Mutations in a nanobody designed against a putative RNA-binding protein

A lone glutamine sits within a run of prolines in the target, a putative RNA-binding protein from Actinomycetes. Unlike its neighbours, it has a backbone NH that can donate a hydrogen bond.

Target sequence: MPAQLPSDAISVRVDSWTWAVRLFKTRSQAATACRSGHVRVNGTSAKAAQQVKAGDEVRVRVSGIERIVVVVKPITKRVSAVLAADCLQDNSPPQPPPELIASIPRRDRGAGRPTKRERRDLEKLRGLEP

Starting nanobody (VHH) sequence: EVQLVESGGGLVQPGGSLRLSCAASGFSISDSLMSWVRQAPGKGLEWIGRIGALGTTNYNPSLESLVTISRDNSKNTLYLQMNSLRAEDTATYYCARVDDGGGSPYSLDGMDVWGQGTTVTVSS

Predicted structure:
């Protein structure tokens, strides 16, 4: 059975929430990103303690890649990747145009099934790493 | 043994609709984060969308008006409904499971199980 989502709060600190939904690997990284101006809430740079609630737009920039999400569930505890997907609506910019992606080595082996290395190489070329 | 098998591909005329299926075995899709990804001939992978364990869907914004992801937990099957198909939608379509343990759930390298693909050809 999947782990149950934590009890919903009305609001939650943005550094906690972005960590809870796995936009950052650690709570400290999330707090540092806020202090460095890499987290925006509804278009304005956010302090780590700023509260977010359902419907708020959160933008996170990591290594030149921007993730744009809308809060669905303002959870307070870190959840699995599976449950994290149910806590946000992902409106991040689309992947690079197909022509740029076509310069990446083709998947000739395994008939349409990319390896982990091939997937990582594709992500790096597209510049969409979190 | 964990396995994904796509089906439902084929030849369809422009403007047509098609529903792809992805049958899962060895795990429960009700506990999983599942994605659809496509690859047009000679092109790289293009993420279509995902559906979470509680049913929340997220789509590639450029495809959102054309596709709907759903599932039937009792059949352990994931679906991709595609409408108003165009020649540019010709591709091999894959379903994939997002790895729950490791990397980013928001990138293609976070997927640990892939199907073999089903080919959709949109042509007159």

None of these binders has been made or assayed, and all structures and binding effects are predictions. Residues are numbered sequentially along each chain, not by an antibody scheme. Each mutant is built from, and compared with, the best design so far. At first this is the starting nanobody, which has no reliable placement on the target.

The double mutant L54D/P105A is inferior by the score. It puts a charge in place of a hydrophobic CDR2 side chain and removes a rigid proline from CDR3. Neither design docks convincingly, so contacts cannot explain the result, and the two effects cannot be separated.

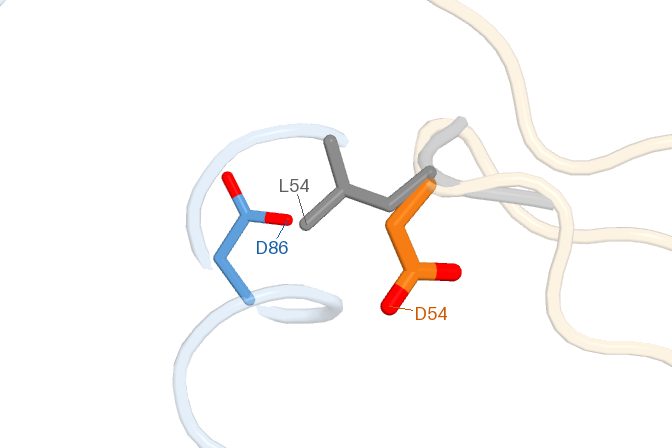
L54D near target Asp86, with the old binder overlaid on the new pose, the old side chain gray, the new one orange and the target blue. In every panel, a dashed line is a polar contact in that particular model; the discussion ignores those that don't recur across predictions.

Combining N58M with D109S is predicted to weaken binding. CDR2 trades a polar amide for a longer, nonpolar side chain, and CDR3 loses a negative charge. The pose remains uncertain, and either mutation could be responsible.

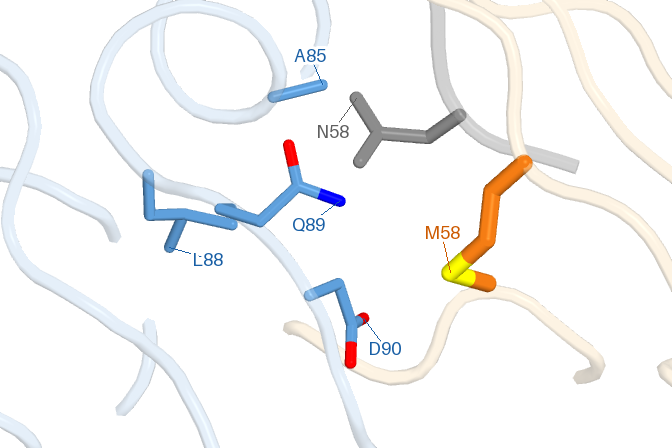
N58M with target Ala85, Leu88, Gln89 and Asp90.

G52H is inferior to the starting design by the score. Histidine adds a ring where CDR2 had a flexible glycine, but there is no dependable interface in which to seek a cause.

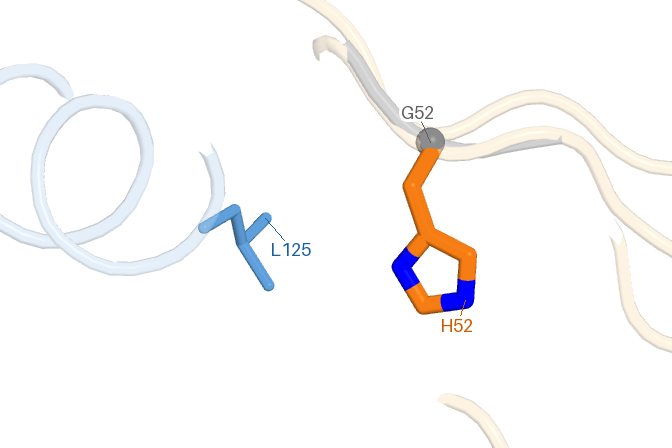
G52H near target Leu125, with the old binder overlaid on the new pose.

With N58Q, the prediction is weaker binding. This CDR2 mutation keeps the amide and extends it by one methylene, and the unsettled pose leaves its cost unexplained.

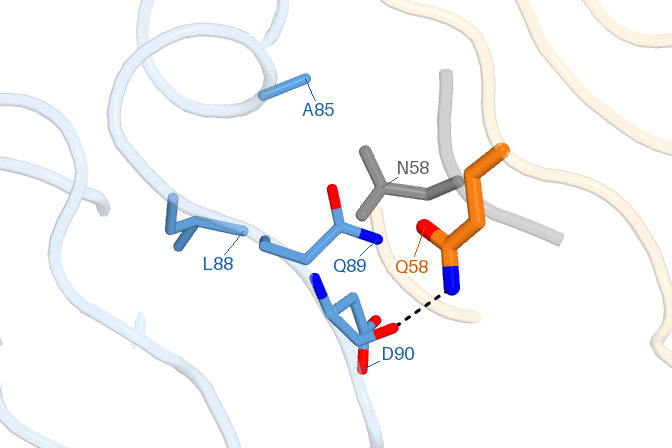
N58Q with target Ala85, Leu88, Gln89 and Asp90.

Y106F leaves predicted binding about the same. CDR3 keeps its aromatic ring and loses only the hydroxyl, which matters little in a design still lacking a defined pose. Tyrosine stays.

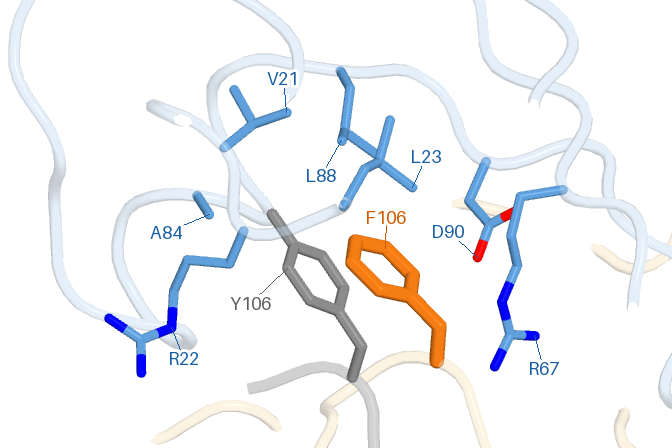
Y106F among target residues including Val21, Arg22, Leu23 and Arg67.

By the score, D99S is level with the starting design. Replacing this CDR3 carboxylate with a small, neutral side chain does not settle the pose, and the mutation is not kept.

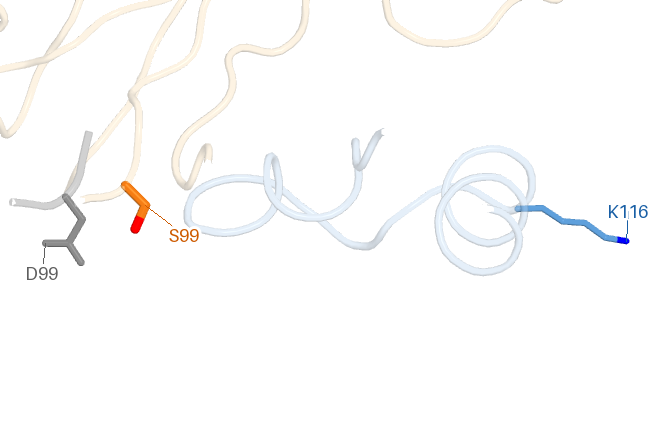
D99S with target Lys116.

R50L is predicted to weaken binding. Leucine lacks the charge and hydrogen-bond donors of the CDR2 arginine, although neither residue can be assigned a trustworthy target partner at this stage.

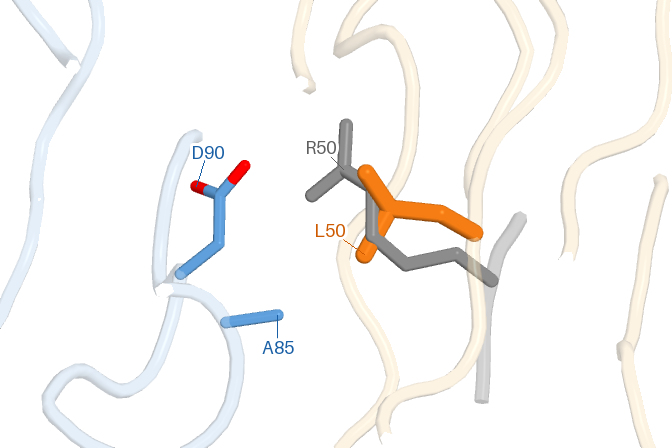
R50L with target Ala85 and Asp90.

D109Y makes no appreciable difference to the score. An aromatic ring in place of this CDR3 acid leaves the docking just as unresolved, and the starting nanobody remains the best design so far.

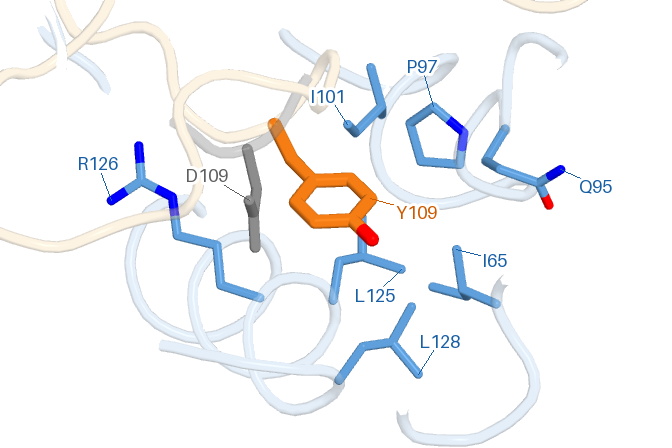
D109Y near target residues including Ile65, Gln95, Pro97 and Ile101, with the old binder overlaid on the new pose.

Together, Y59L and L108F are predicted to strengthen binding greatly, and the nanobody now takes up a well-defined position. In CDR3, Phe108 lies against target Pro94 and Pro96, while its backbone forms a hydrogen bond with that of Gln95 between them. Leu59 in CDR2 only grazes target Asn91. Aromatic rings stack well on proline, which suggests a role for the phenylalanine, but no mutant isolates either change. Both are carried forward.

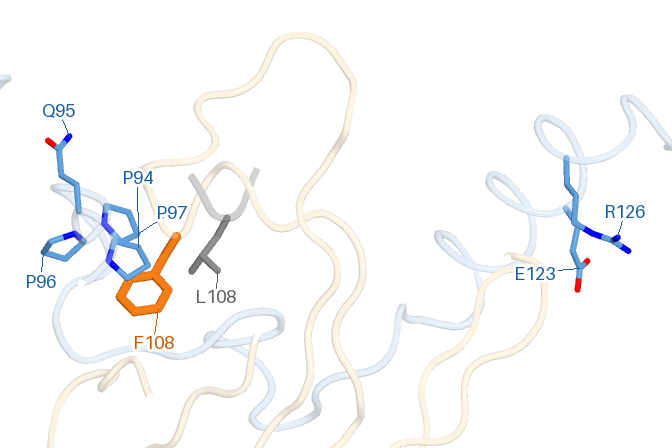
L108F with target residues including Pro94, Gln95, Pro96 and Pro97.

The CDR3 pair S107N and D109T is far inferior by the score. Ser107 hydrogen-bonds to the backbone of target Gln95, whereas Asn107 finds no lasting partner. Asp109 rests on target Pro97, and Thr109 on Pro98 instead. As the pose shifts, binder Leu45 reaches target Pro97, and the backbones of binder Ala53 and Thr56 bond to target Asp86, but framework Trp47 loses its packing against target Asn91, Ser92 and Pro93. The losses along this loop probably outweigh the gains, though neither mutation can be blamed alone.

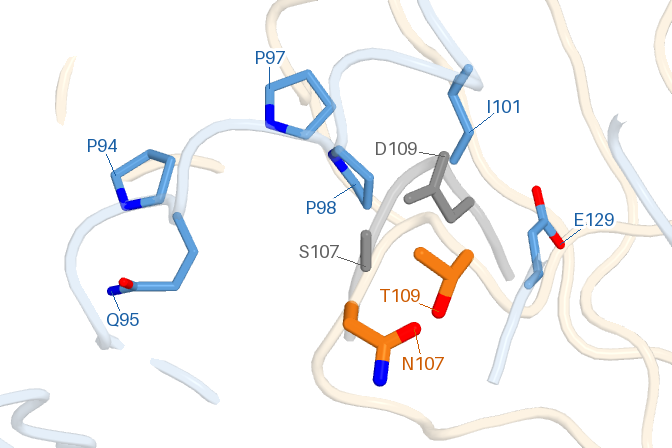
S107N and D109T with target residues including Pro94, Gln95, Pro97 and Pro98.

S107D is predicted to weaken binding. The aspartate forms a salt bridge with target Arg67 in place of the serine's bond to Gln95, and the nanobody moves, bringing its Ala53 and Thr56 onto target Asp86. Binder Tyr106 and Phe108 both lose their backbone pairing with Gln95, and binder Asp100 loses its hydrogen bond to target Ser80. An attractive charge pair apparently cannot repay the disruption.

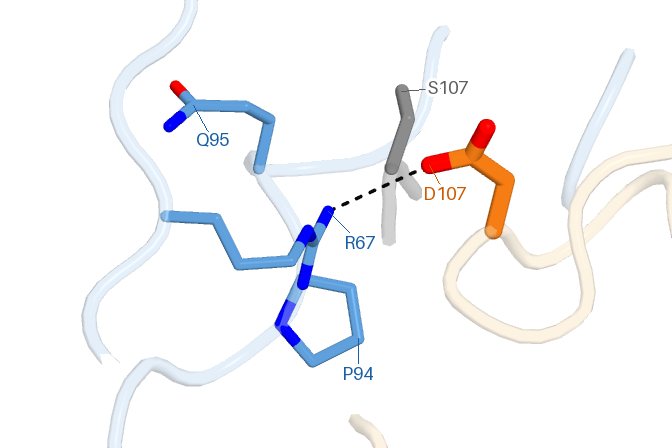
S107D with target Arg67, Pro94 and Gln95.

For G102Y, the predicted weakening is large. Gly102 in CDR3 only brushes target Arg22, yet with tyrosine there the nanobody can no longer be placed reliably. The loop may need glycine's flexibility, or there may be no room for a ring.

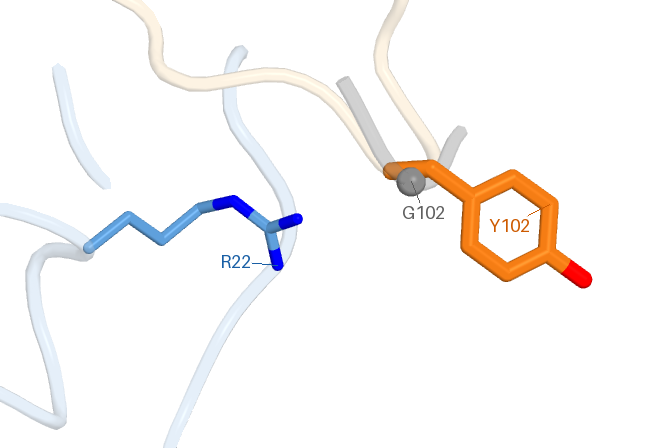
G102Y near target Arg22, with the mutant overlaid on the earlier design's pose.

Y106V is far inferior by the score. Binder Tyr106 nestles against target Arg22, Leu23 and Arg67, and its hydroxyl bonds to the backbone of Val21. Its own backbone bonds to Arg67 and to the main chain of Gln95. With valine, the defined pose disappears, plausibly because a short, branched side chain cannot fill the space the ring occupies. The neutral Y106F result comes from a design without a settled pose, so it does not establish whether the hydroxyl matters here.

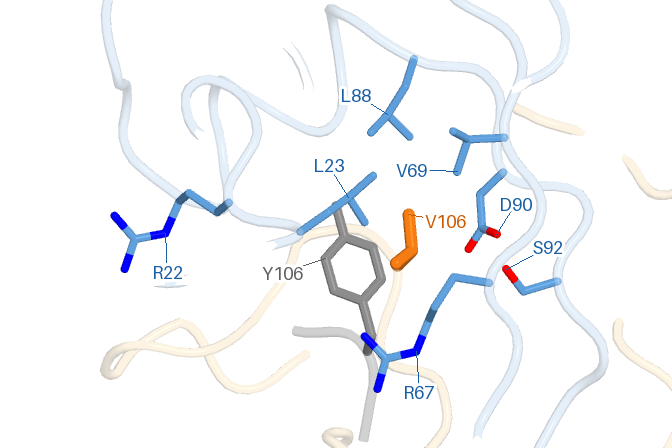
Y106V among target residues including Arg22, Leu23, Arg67 and Leu88.

G52H, made this time alongside Leu59 and Phe108, is predicted to strengthen binding. Glycine has no persistent contact, whereas His52 packs against target Ala85 and hydrogen-bonds to its backbone and to Asp86. An imidazole suits this helical patch, offering a flat face to the alanine and a donor to the acid. The same mutation is unfavourable in the starting design, so its benefit seems to depend on CDR2 already lying near these residues. The pose adjusts, parting binder Leu33 from target Val82 and breaking the bond from binder Ser107 to target Gln95, which is therefore probably dispensable. His52 joins the best design so far.

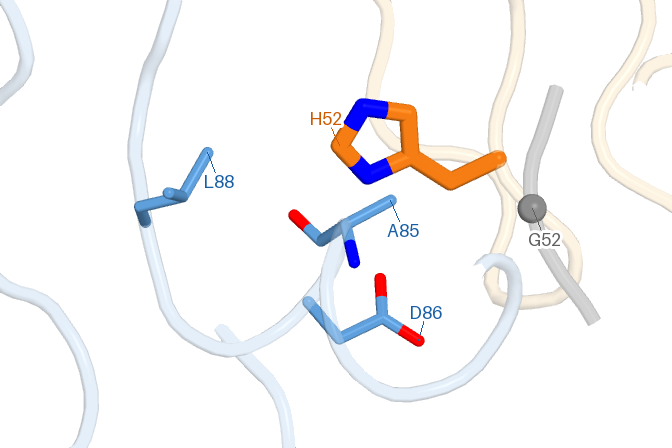
G52H with target Ala85, Asp86 and Leu88.

S104N is superior by the score and is kept. Ser104 in CDR3 has no stable partner, while the longer Asn104 hydrogen-bonds to target Gln95, its amide able to act as donor or acceptor. The pose also shifts: binder Asp109 gains packing against target Pro98, binder Leu45 leaves target Ile104, and binder Arg50 approaches the likewise positive target Arg67. The new bond and packing presumably outweigh the lost contact and any repulsion.

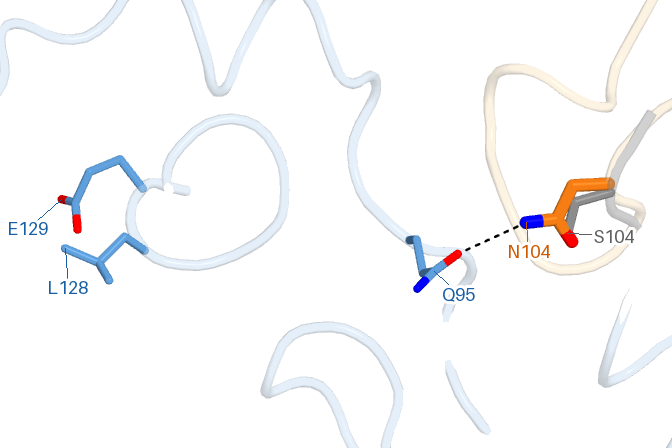
S104N with target Gln95, Leu128 and Glu129.

The best design overall carries G52H, Y59L, S104N and L108F. It has a confidently modelled interface and is predicted to bind far more strongly than the starting nanobody.

Final sequence: EVQLVESGGGLVQPGGSLRLSCAASGFSISDSLMSWVRQAPGKGLEWIGRIHALGTTNLNPSLESLVTISRDNSKNTLYLQMNSLRAEDTATYYCARVDDGGGNPYSFDGMDVWGQGTTVTVSS

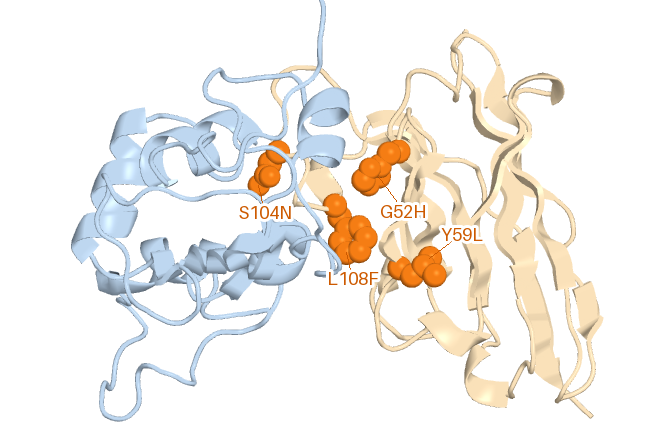
The final complex, with the target pale blue, the binder pale orange and the mutated side chains as orange spheres.

The predictions favour a binder whose CDR3 pairs its backbone with target Gln95 and presents aromatic rings on either side: Tyr106 against target Arg22, Leu23 and Arg67, and Phe108, introduced together with Leu59, against Pro94, Pro96 and Pro97. They also favour hydrogen-bonding side chains with enough reach, namely His52 for target Asp86 and Asn104 for Gln95. In the final model, binder Trp47 covers target Asn91 through Pro94, and binder Asp100 bonds to target Ser80 through Val82, although neither is probed by mutation. Binder Arg50 and Asn58, whose replacements fare worse in the starting design, both meet target Asp90.

The predictions disfavour a bulky ring in place of Gly102, a small branched residue in place of Tyr106, and an acid at position 107 that gains a salt bridge at the expense of the backbone pairing. They also suggest that a mutation rejected before the pose is defined can deserve another look afterwards.